# Design review: a minibinder against single-stranded DNA-binding protein

## The starting interface

The starting design was a 66-residue minibinder that laid two helices across a surface formed mostly by strands of its target, single-stranded DNA-binding protein.

Target sequence: MNKILIIGNLGSDPEMRYTPSGSSVTSFTVATNRRYRTSDGENREETEWFRISAWNRLAETCNQYLQRGSKVYVEGRLTTRTYVGNDGQTRVSLDVNASEVRFIDSRNASSSGPSSAGSDSNFSQQPGSFGEEETSEVEDDLPW

Starting design: SNYFSAEEIEFYKDLFSRNKPDLEEYIAELRRRAEAGDEEAAAELRKEEENYAGMEAFIADLDALQ

This is the structural model for those sequences.
Amino acid sequence: MNKILIIGNLGSDPEMRYTPSGSSVTSFTVATNRRYRTSDGENREETEWFRISAWNRLAETCNQYLQRGSKVYVEGRLTTRTYVGNDGQTRVSLDVNASEVRFIDSRNASSSGPSSAGSDSNFSQQPGSFGEEETSEVEDDLPW
Amino acid sequence: SNYFSAEEIEFYKDLFSRNKPDLEEYIAELRRRAEAGDEEAAAELRKEEENYAGMEAFIADLDALQ
């Protein structure tokens, strides 16, 4: 048994699918970023991609409230899967069967730090500057 | 609209199949702890049972499409 807890940003809009009987699944990707310095002083940045599957009521909630760039907390179970890509290369998929997803309002998580998002220097009043695609890292930059 | 490719069906069925034994074991453990008065286990049990039931219903529907 395992449990994984991740915080990151959606890499794509959620995609919801229904069966004829009305059961549903929503899938999306989440990126986690980690920055640290090696003992040799080298700066490293690691991004891990997770594929999230959420079911029925959770699927509906995810599809309704999330979009590309949304910051989320995901709790679930991790299953790793290896597969051969179209180029014949072996690849790894980090699949999460979500039991809980909570979206994190960047305004609630913010010190309102003007640099929290890449477009949010002290423009922080501009909603269009939520280009979270580049800013997913600021508050999530871990102290290590 | 509601069409699933064979690849999508295989993906979700495989995901459920690989998770099912561990989920059932986890739910059984949560049930034992909840019966012993563990309130956190009881709350987790409701969440995990609901998620499992949703997965199971979805997979059963996919089986009916084939």
């Amino acid at each position: 048994m395992n449990k994984i807890l991740i915080i990151g940003n959606l890499g794509s809009d959620p995609e919801m699918r229904y069966t004829p009987s009305g059961s549903s699944v929503t899938s999306f990707t989440v990126a986690t970023n980690r920055r640290y310095r090696t003992s040799d002083g080298e700066n490293r940045e690691e991004t891990e991609w997770f594929r999230i599957s959420a079911w029925n009521r959770l699927a509906e909630t995810c599809n309704q409230y999330l979009q590309r760039g949304s910051k989320v907390y995901v709790e679930g179970r991790l299953t790793t899967r290896t597969y051969v890509g179209n180029d014949g290369q072996t690849r790894v998929s980090l699949d999460v069967n979500a039991s809980e997803v909570r979206f994190i309002d960047s305004r609630n998580a913010s010190s309102s730090g003007p640099s929290s998002a890449g477009s949010d220097s002290n423009f922080s009043q501009q909603p269009g500057s939520f280009g979270e695609e580049e800013t997913s890292e600021v508050e999530d930059d871990l102290p290590w | 609209s509601n069409y699933f490719s064979a690849e999508e069906i295989e993906f979700y069925k495989d995901l459920f199949s690989r998770n099912k034994p561990d989920l059932e074991e986890y739910i059984a453990e949560l049930r034992r702890r909840a019966e012993a008065g563990d309130e956190e286990a009881a709350a987790e049990l409701r969440k995990e049972e609901e998620n499992y039931a949703g997965m199971e219903a979805f997979i059963a529907d996919l089986d009916a499409l084939q």

The binder's N-terminal loop ran beside target R17, Y18 and T19. On helix 1, binder F11 rested against target R51, R81 and D95, binder Y12 against target V25 and W55, and binder R18 and N19 against target T79. Helix 2 began with charged side chains facing target K3, R57, E75 and E100, then brought binder M55 and F58 to target W55 and ended near target P20.

All structures and outcomes here were computed, so each verdict reflects a prediction about the interface and not a laboratory measurement. Each trial was built on the best design so far and compared with it.

## The helix faces and the N-terminal loop

Trial 1 made Y12N and D14Q in helix 1, and the pair was expected to hurt. Binder Y12 had covered target V25 and W55, which the shorter asparagine only grazed, while position 14 lost a faint contact with target R81. Uncovering that hydrophobic surface seemed the likelier cost, although neither mutation was tried alone.

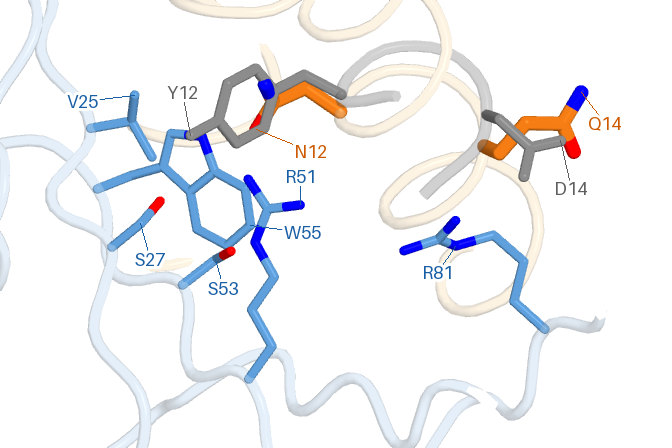
Binder Y12N and D14Q near target V25, W55 and R81, with old side chains gray, new ones orange and target residues blue. In every panel, a dashed line is a polar contact in that particular model; only those that persist from model to model count as bonds in the text.

Trial 2 combined L23S in helix 1 with K47L in helix 2 and was expected to make little difference. The serine largely withdrew from target R77, and the leucine gave up salt bridges to target E75 and E100. Those contacts may have been dispensable, or offset by a new hydrogen bond from binder Y12 to target S27. Neither mutation was kept.

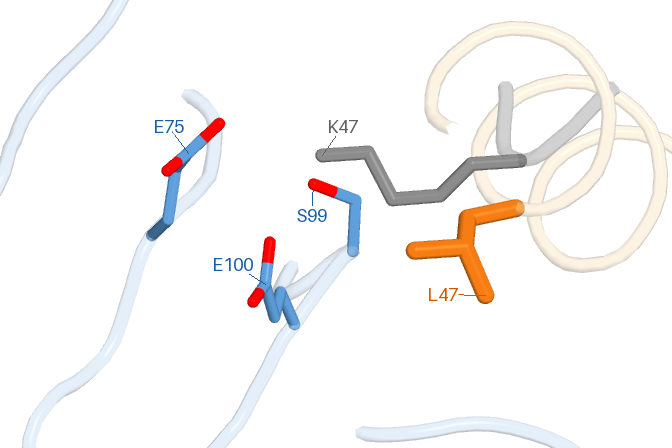
Binder K47L beside target E75, S99 and E100.

In trial 3, N2H, Y3H and L23E were expected neither to help nor to hurt. Binder H2 reached target P20, and H3 retained the hydrogen bond to target R17, which used the binder's backbone and so needed no tyrosine. Binder E23 turned a nonpolar contact with target R77 into a salt bridge. Despite the matched charges, the starting design stayed in place.

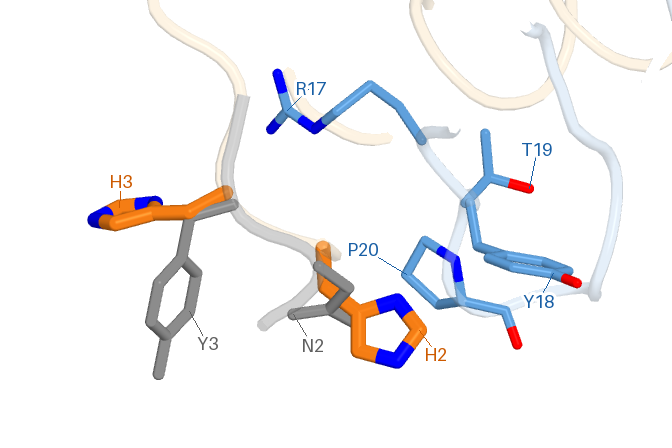
Binder N2H and Y3H along target R17, Y18, T19 and P20.

Trial 4 introduced E8D, M55Y and D61N, a set expected to hurt. Binder D8 preserved the salt bridge to target R17, and binder Y55 met target W55 and N97 as methionine had. Binder N61 exchanged a hydrogen bond to target T19 for one to target S21. Such similar contacts left the decline unexplained.

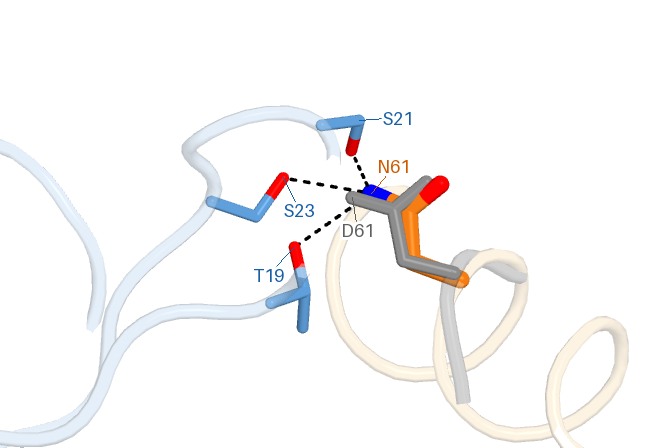
Binder D61N with target T19, S21 and S23.

## Helix 1 along the target's strands

Trial 5 brought together N19Q, L23N and N51L and was expected to hurt. Binder Q19 kept the hydrogen bond to target T79 and added others to target R77 and N97. Binder N23 also bonded to target R77, and binder L51 extended from target S99 to W55. Binder E48, however, lost its bond to target S99. The added polar contacts may not have repaid the cost of shedding water.

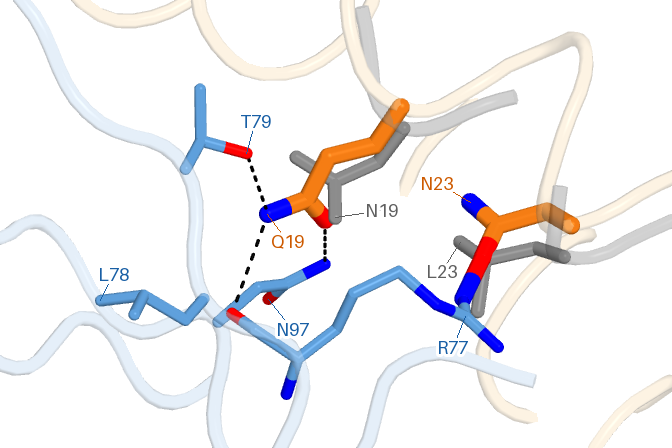
Binder N19Q and L23N facing target R77, T79 and N97.

The mutations of trial 6, R18M, N19H and A57L, were expected to hurt badly. Binder R18 had leaned on target T79 and bonded to the backbone of target T80, whereas methionine only brushed the former. Binder H19 kept its bond to target T79 and spread onto target R77 and N97, and position 57 remained marginal. Losing the arginine was a plausible cause, though not an isolated one.

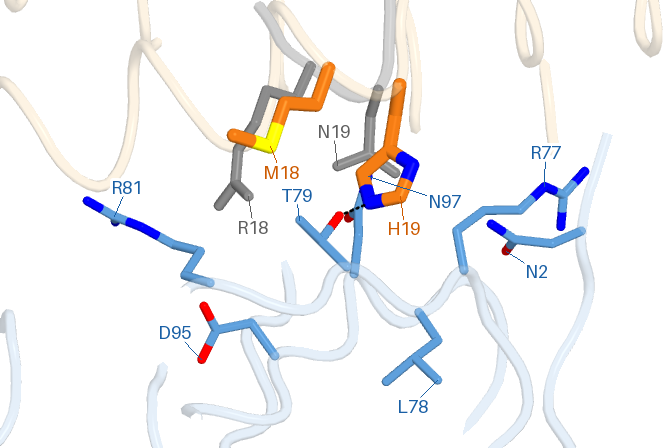
Binder R18M and N19H among target R77, T79, R81 and N97.

Trial 7 tested N2Y and F11Y, with no appreciable change expected. Previously unengaged, binder position 2 now lay against target T19 and P20. Binder Y11 kept its ring against target R51 and R81 and hydrogen-bonded to target D95, as its hydroxyl allows. Both tyrosines appeared tolerated, but the variant was not adopted.

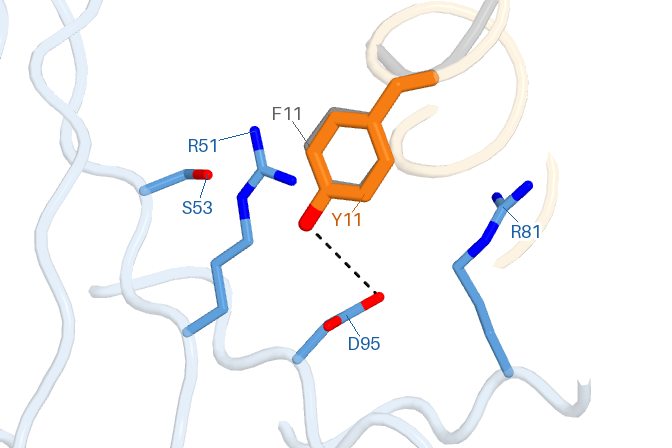
Binder F11Y beside target R51, R81 and D95.

Trial 8 paired N19S with M55W, which together were expected to hurt. The serine still bonded to target T79, and the new tryptophan still touched target W55 and N97, so the contacts offered no clear cause. As in trial 4, a rigid ring may have fitted binder position 55 less well than flexible methionine.

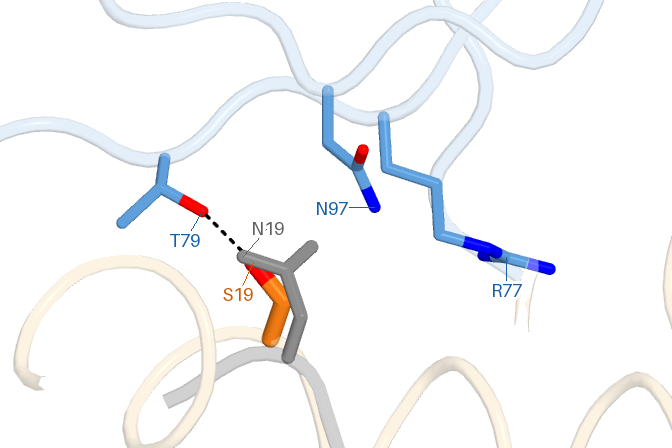
Binder N19S near target R77, T79 and N97.

## The edges of the interface

Trial 9 made N2Y in the loop and Y26R late in helix 1, and this was expected to help. Binder Y2 lay along target Y18, T19 and P20, where asparagine had found no lasting partner. Binder R26 gave up the old tyrosine's contacts with target M1 and K3. Elsewhere, backbone hydrogen bonds formed from binder R18 to target R77 and from binder N51 to target N56, while binder N19 lost its bond to target T79.

Since N2Y had brought no gain in trial 7, Y26R or the combination may have acted by reseating the binder. Both mutations were carried forward.

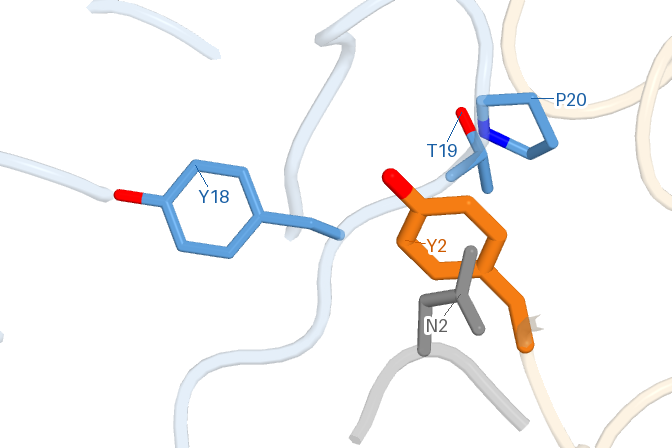
Binder N2Y alongside target Y18, T19 and P20.

## The surface around target V25, W55 and D95

In trial 10, F4D, F11G and F58L were expected to hurt severely. Binder D4 replaced ring contacts at target R17 and T19 with a salt bridge to that arginine. Glycine, which also tends to destabilize helices, left target R51, R81 and D95 without their aromatic partner. Binder L58 held target V25 and W55 but no longer reached target T19, S23 or S24. Removing so much aromatic surface probably outweighed the new charge pair.

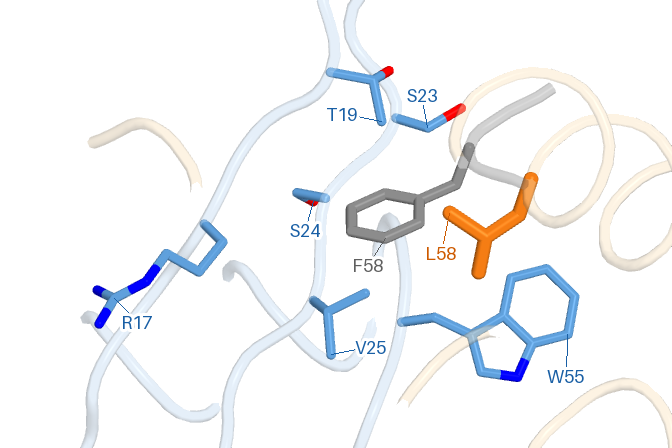
Binder F58L near target T19, S23, V25 and W55.

Trial 11 combined F11Y, L15F and F58V, a set expected to help. Binder L15 had only skimmed the target, but phenylalanine settled against target S53, W55, D95, V96 and N97. Binder Y11 again bonded to target D95, and binder V58 retained the old ring's partners except target V25. Filling the space at position 15 was the most persuasive explanation, though it was not tested separately. All three mutations entered the best design so far.

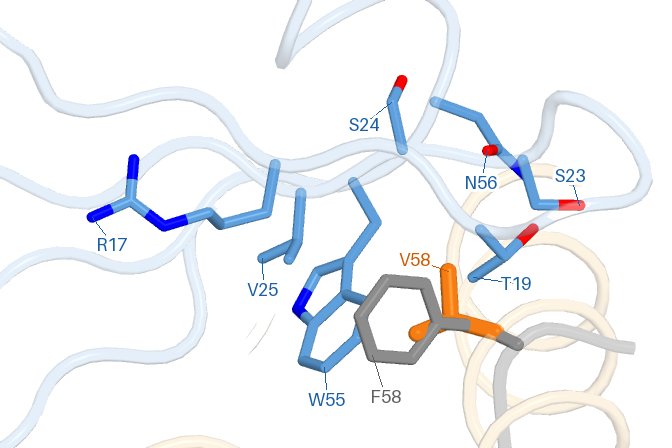
Binder F58V with target T19, S23, S24, V25 and W55.

Trial 12 made F15M and R18D in helix 1 and was expected to hurt greatly. The binder could no longer be placed reliably, so its new contacts were unknown. Beforehand, binder F15 had covered the patch beside target W55, and binder R18 had formed a hydrogen bond to target T79 and a salt bridge to target D95. The ring was now gone, and aspartate may have repelled that acidic partner.

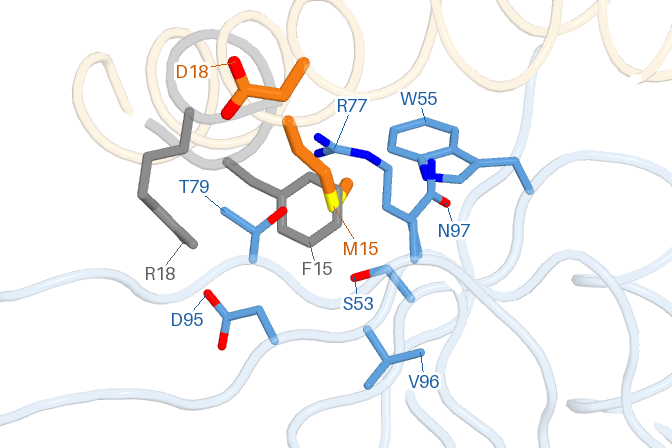
Binder F15M and R18D with target S53, W55, T79 and D95.

For trial 13, Y12V, E44W and V58Q were expected to hurt sharply, and the prediction settled on no dependable arrangement. Binder Y12 and V58 had both touched target W55, while binder E44 had paired with target K3. A smaller side chain at 12, a polar one at 58 and a bulky, uncharged one at 44 could each have contributed.

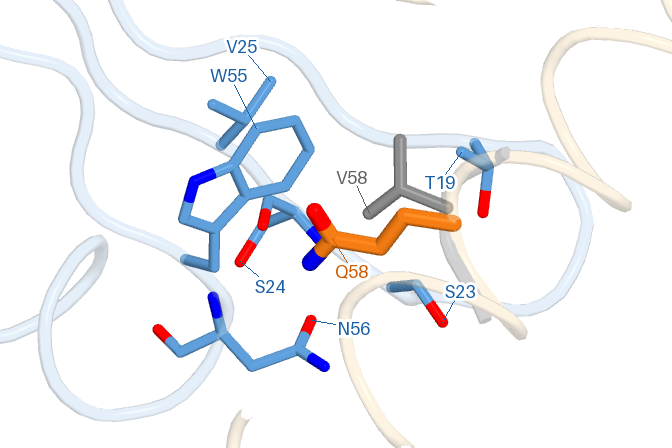
Binder V58Q, overlaid on the earlier design's pose, near target T19, S23, S24 and W55.

Trial 14 introduced Y11F, F15Y and D22K, which were expected to hurt a great deal. Binder position 11 lost its hydrogen bond to target D95. Binder Y15 bonded to the backbone of target N97 but left target S53, W55 and V96, perhaps displaced by its hydroxyl's need for a partner. Binder K22 put a positive charge against target R77, where aspartate had made a salt bridge, and binder R18 lost its bonds to target T79 and D95.

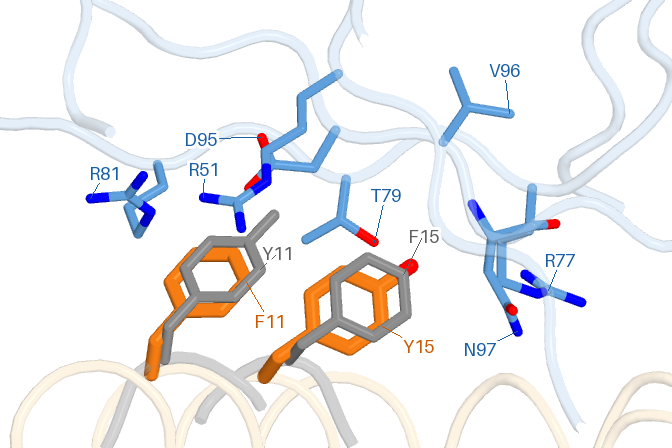
Binder Y11F and F15Y among target R51, R81, D95 and N97.

## Contacts around target N97 and R77

Trial 15 changed helix 2 with M55I and A57N, and the result was expected to hurt. Isoleucine kept methionine's contact with target W55 but not with target N97, while position 57 stayed peripheral. Binder Y12 and F15 both came away from target W55 as binder F16 moved in, suggesting that the branched side chain had disturbed the aromatic cluster.

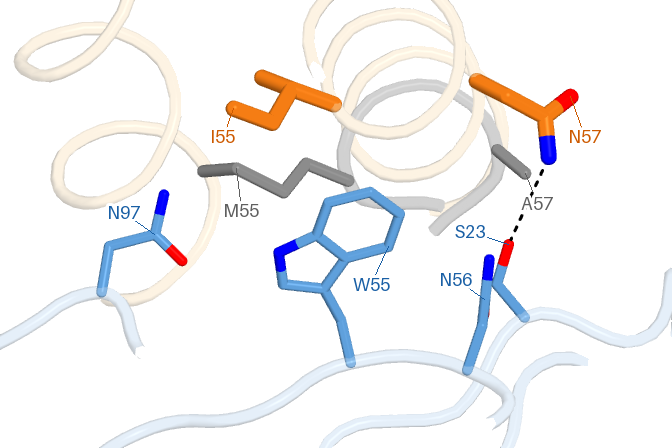
Binder M55I and A57N beside target S23, W55, N56 and N97.

With S1T, R18I and M55I, trial 16 was expected to hurt heavily. No trustworthy placement emerged. Binder S1 had used only its backbone to bond to target R17, whereas isoleucine at 18 could not reproduce arginine's polar bonds to target T79 and D95. M55I had accompanied a smaller decline in trial 15, which cast suspicion on R18I without isolating it.

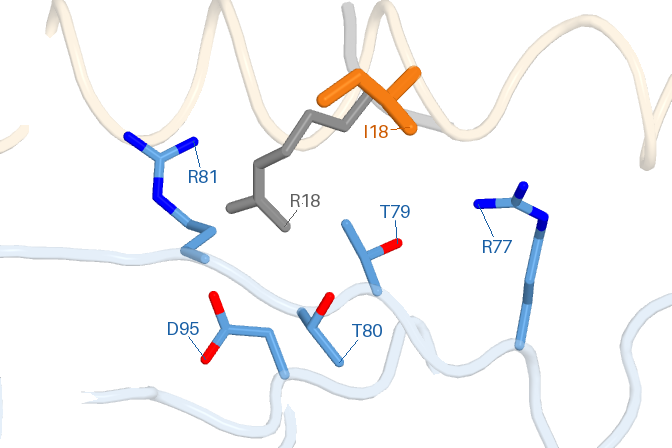
Binder R18I near target T79, R81 and D95.

Trial 17 made F4D and N19D, a pair expected to hurt severely. The binder's position became too uncertain to read contacts from. Binder F4 had covered target R17, Y18, T19 and V25, and binder N19 had rested against target N97. Burying a carboxylate at either site could be costly, and F4D had also figured in the large loss of trial 10.

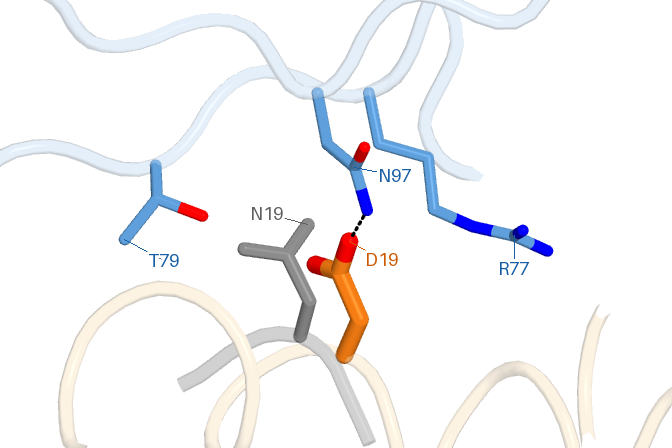
Binder N19D with target R77, T79 and N97.

In trial 18, L23W and E50G were expected to hurt. Tryptophan made fuller contact with target N97 than leucine had, but binder M55 lost touch with that residue. Glycine removed the salt bridge to target R57 and may have loosened helix 2. Either mutation could have been responsible.

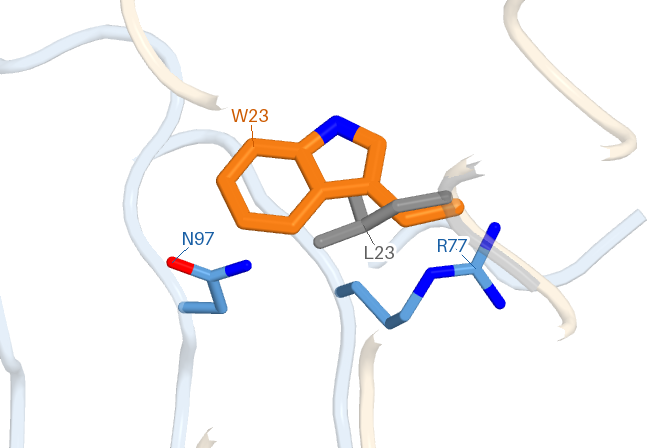
Binder L23W beside target R77 and N97.

Trial 19 paired L23T in helix 1 with A43Y in helix 2 and was expected to help. Threonine hydrogen-bonded to target R77, which leucine had only grazed. Tyrosine just reached target E100, where alanine had made no contact. Binder R18 also settled against target T79, and binder K47 against target E100. A small polar residue may have suited position 23, but asparagine had made a similar bond in trial 5, so that bond did not guarantee a gain. Both mutations were kept.

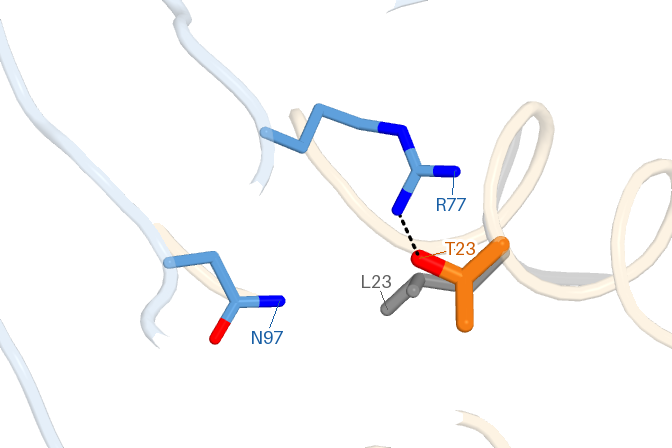
Binder L23T facing target R77 and N97.

## The whole interface

The best design overall came from trial 19 and carried N2Y, F11Y, L15F, L23T, Y26R, A43Y and F58V. Together these mutations were expected to help greatly relative to the start, and the interface was predicted with confidence.

Final design: SYYFSAEEIEYYKDFFSRNKPDTEERIAELRRRAEAGDEEAAYELRKEEENYAGMEAVIADLDALQ

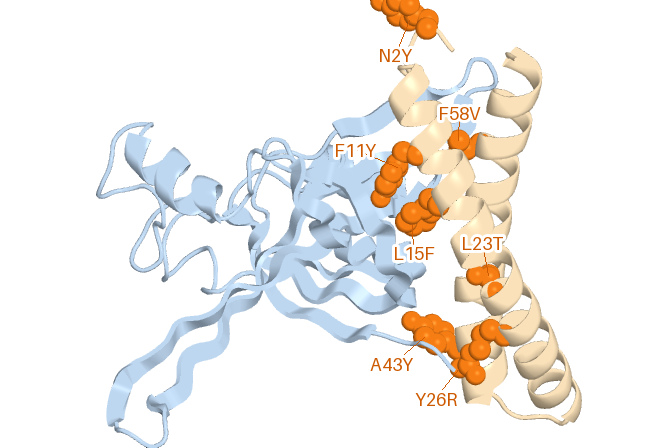
The final complex, with the target pale blue, the binder pale orange and side chains that differ from the start as orange spheres.

## What the target wants from a binder

Because mutations always came in groups, preferences at single positions remain inferences. The predictions favored a hydrophobic core around target W55, built from binder Y12, F15 and a flexible M55, with valine sufficient at 58. They also favored binder F4 over target R17 to T19, and a ring at binder position 11 against target R51 and R81, where tyrosine could also bond to target D95.

Beside that core, the favored designs kept binder R18 near target T79 and D95, asparagine at 19, aspartate at 22 near target R77, and glutamate at 50 opposite target R57. The best also offered target R77 a threonine from position 23. Binder positions 2, 3 and 47 appeared more forgiving.

The predictions argued against aspartate at binder position 4, shrinking the rings at 11 or 12, methionine or tyrosine at 15, lysine at 22, and aromatic or beta-branched residues at 55. Every trial that replaced binder N19 was expected to hurt, and every one that replaced binder R18 was expected to hurt badly. Extra hydrogen bonds and salt bridges were an unreliable guide, and the favored designs all kept the target's central surface covered by closely fitting nonpolar and aromatic side chains.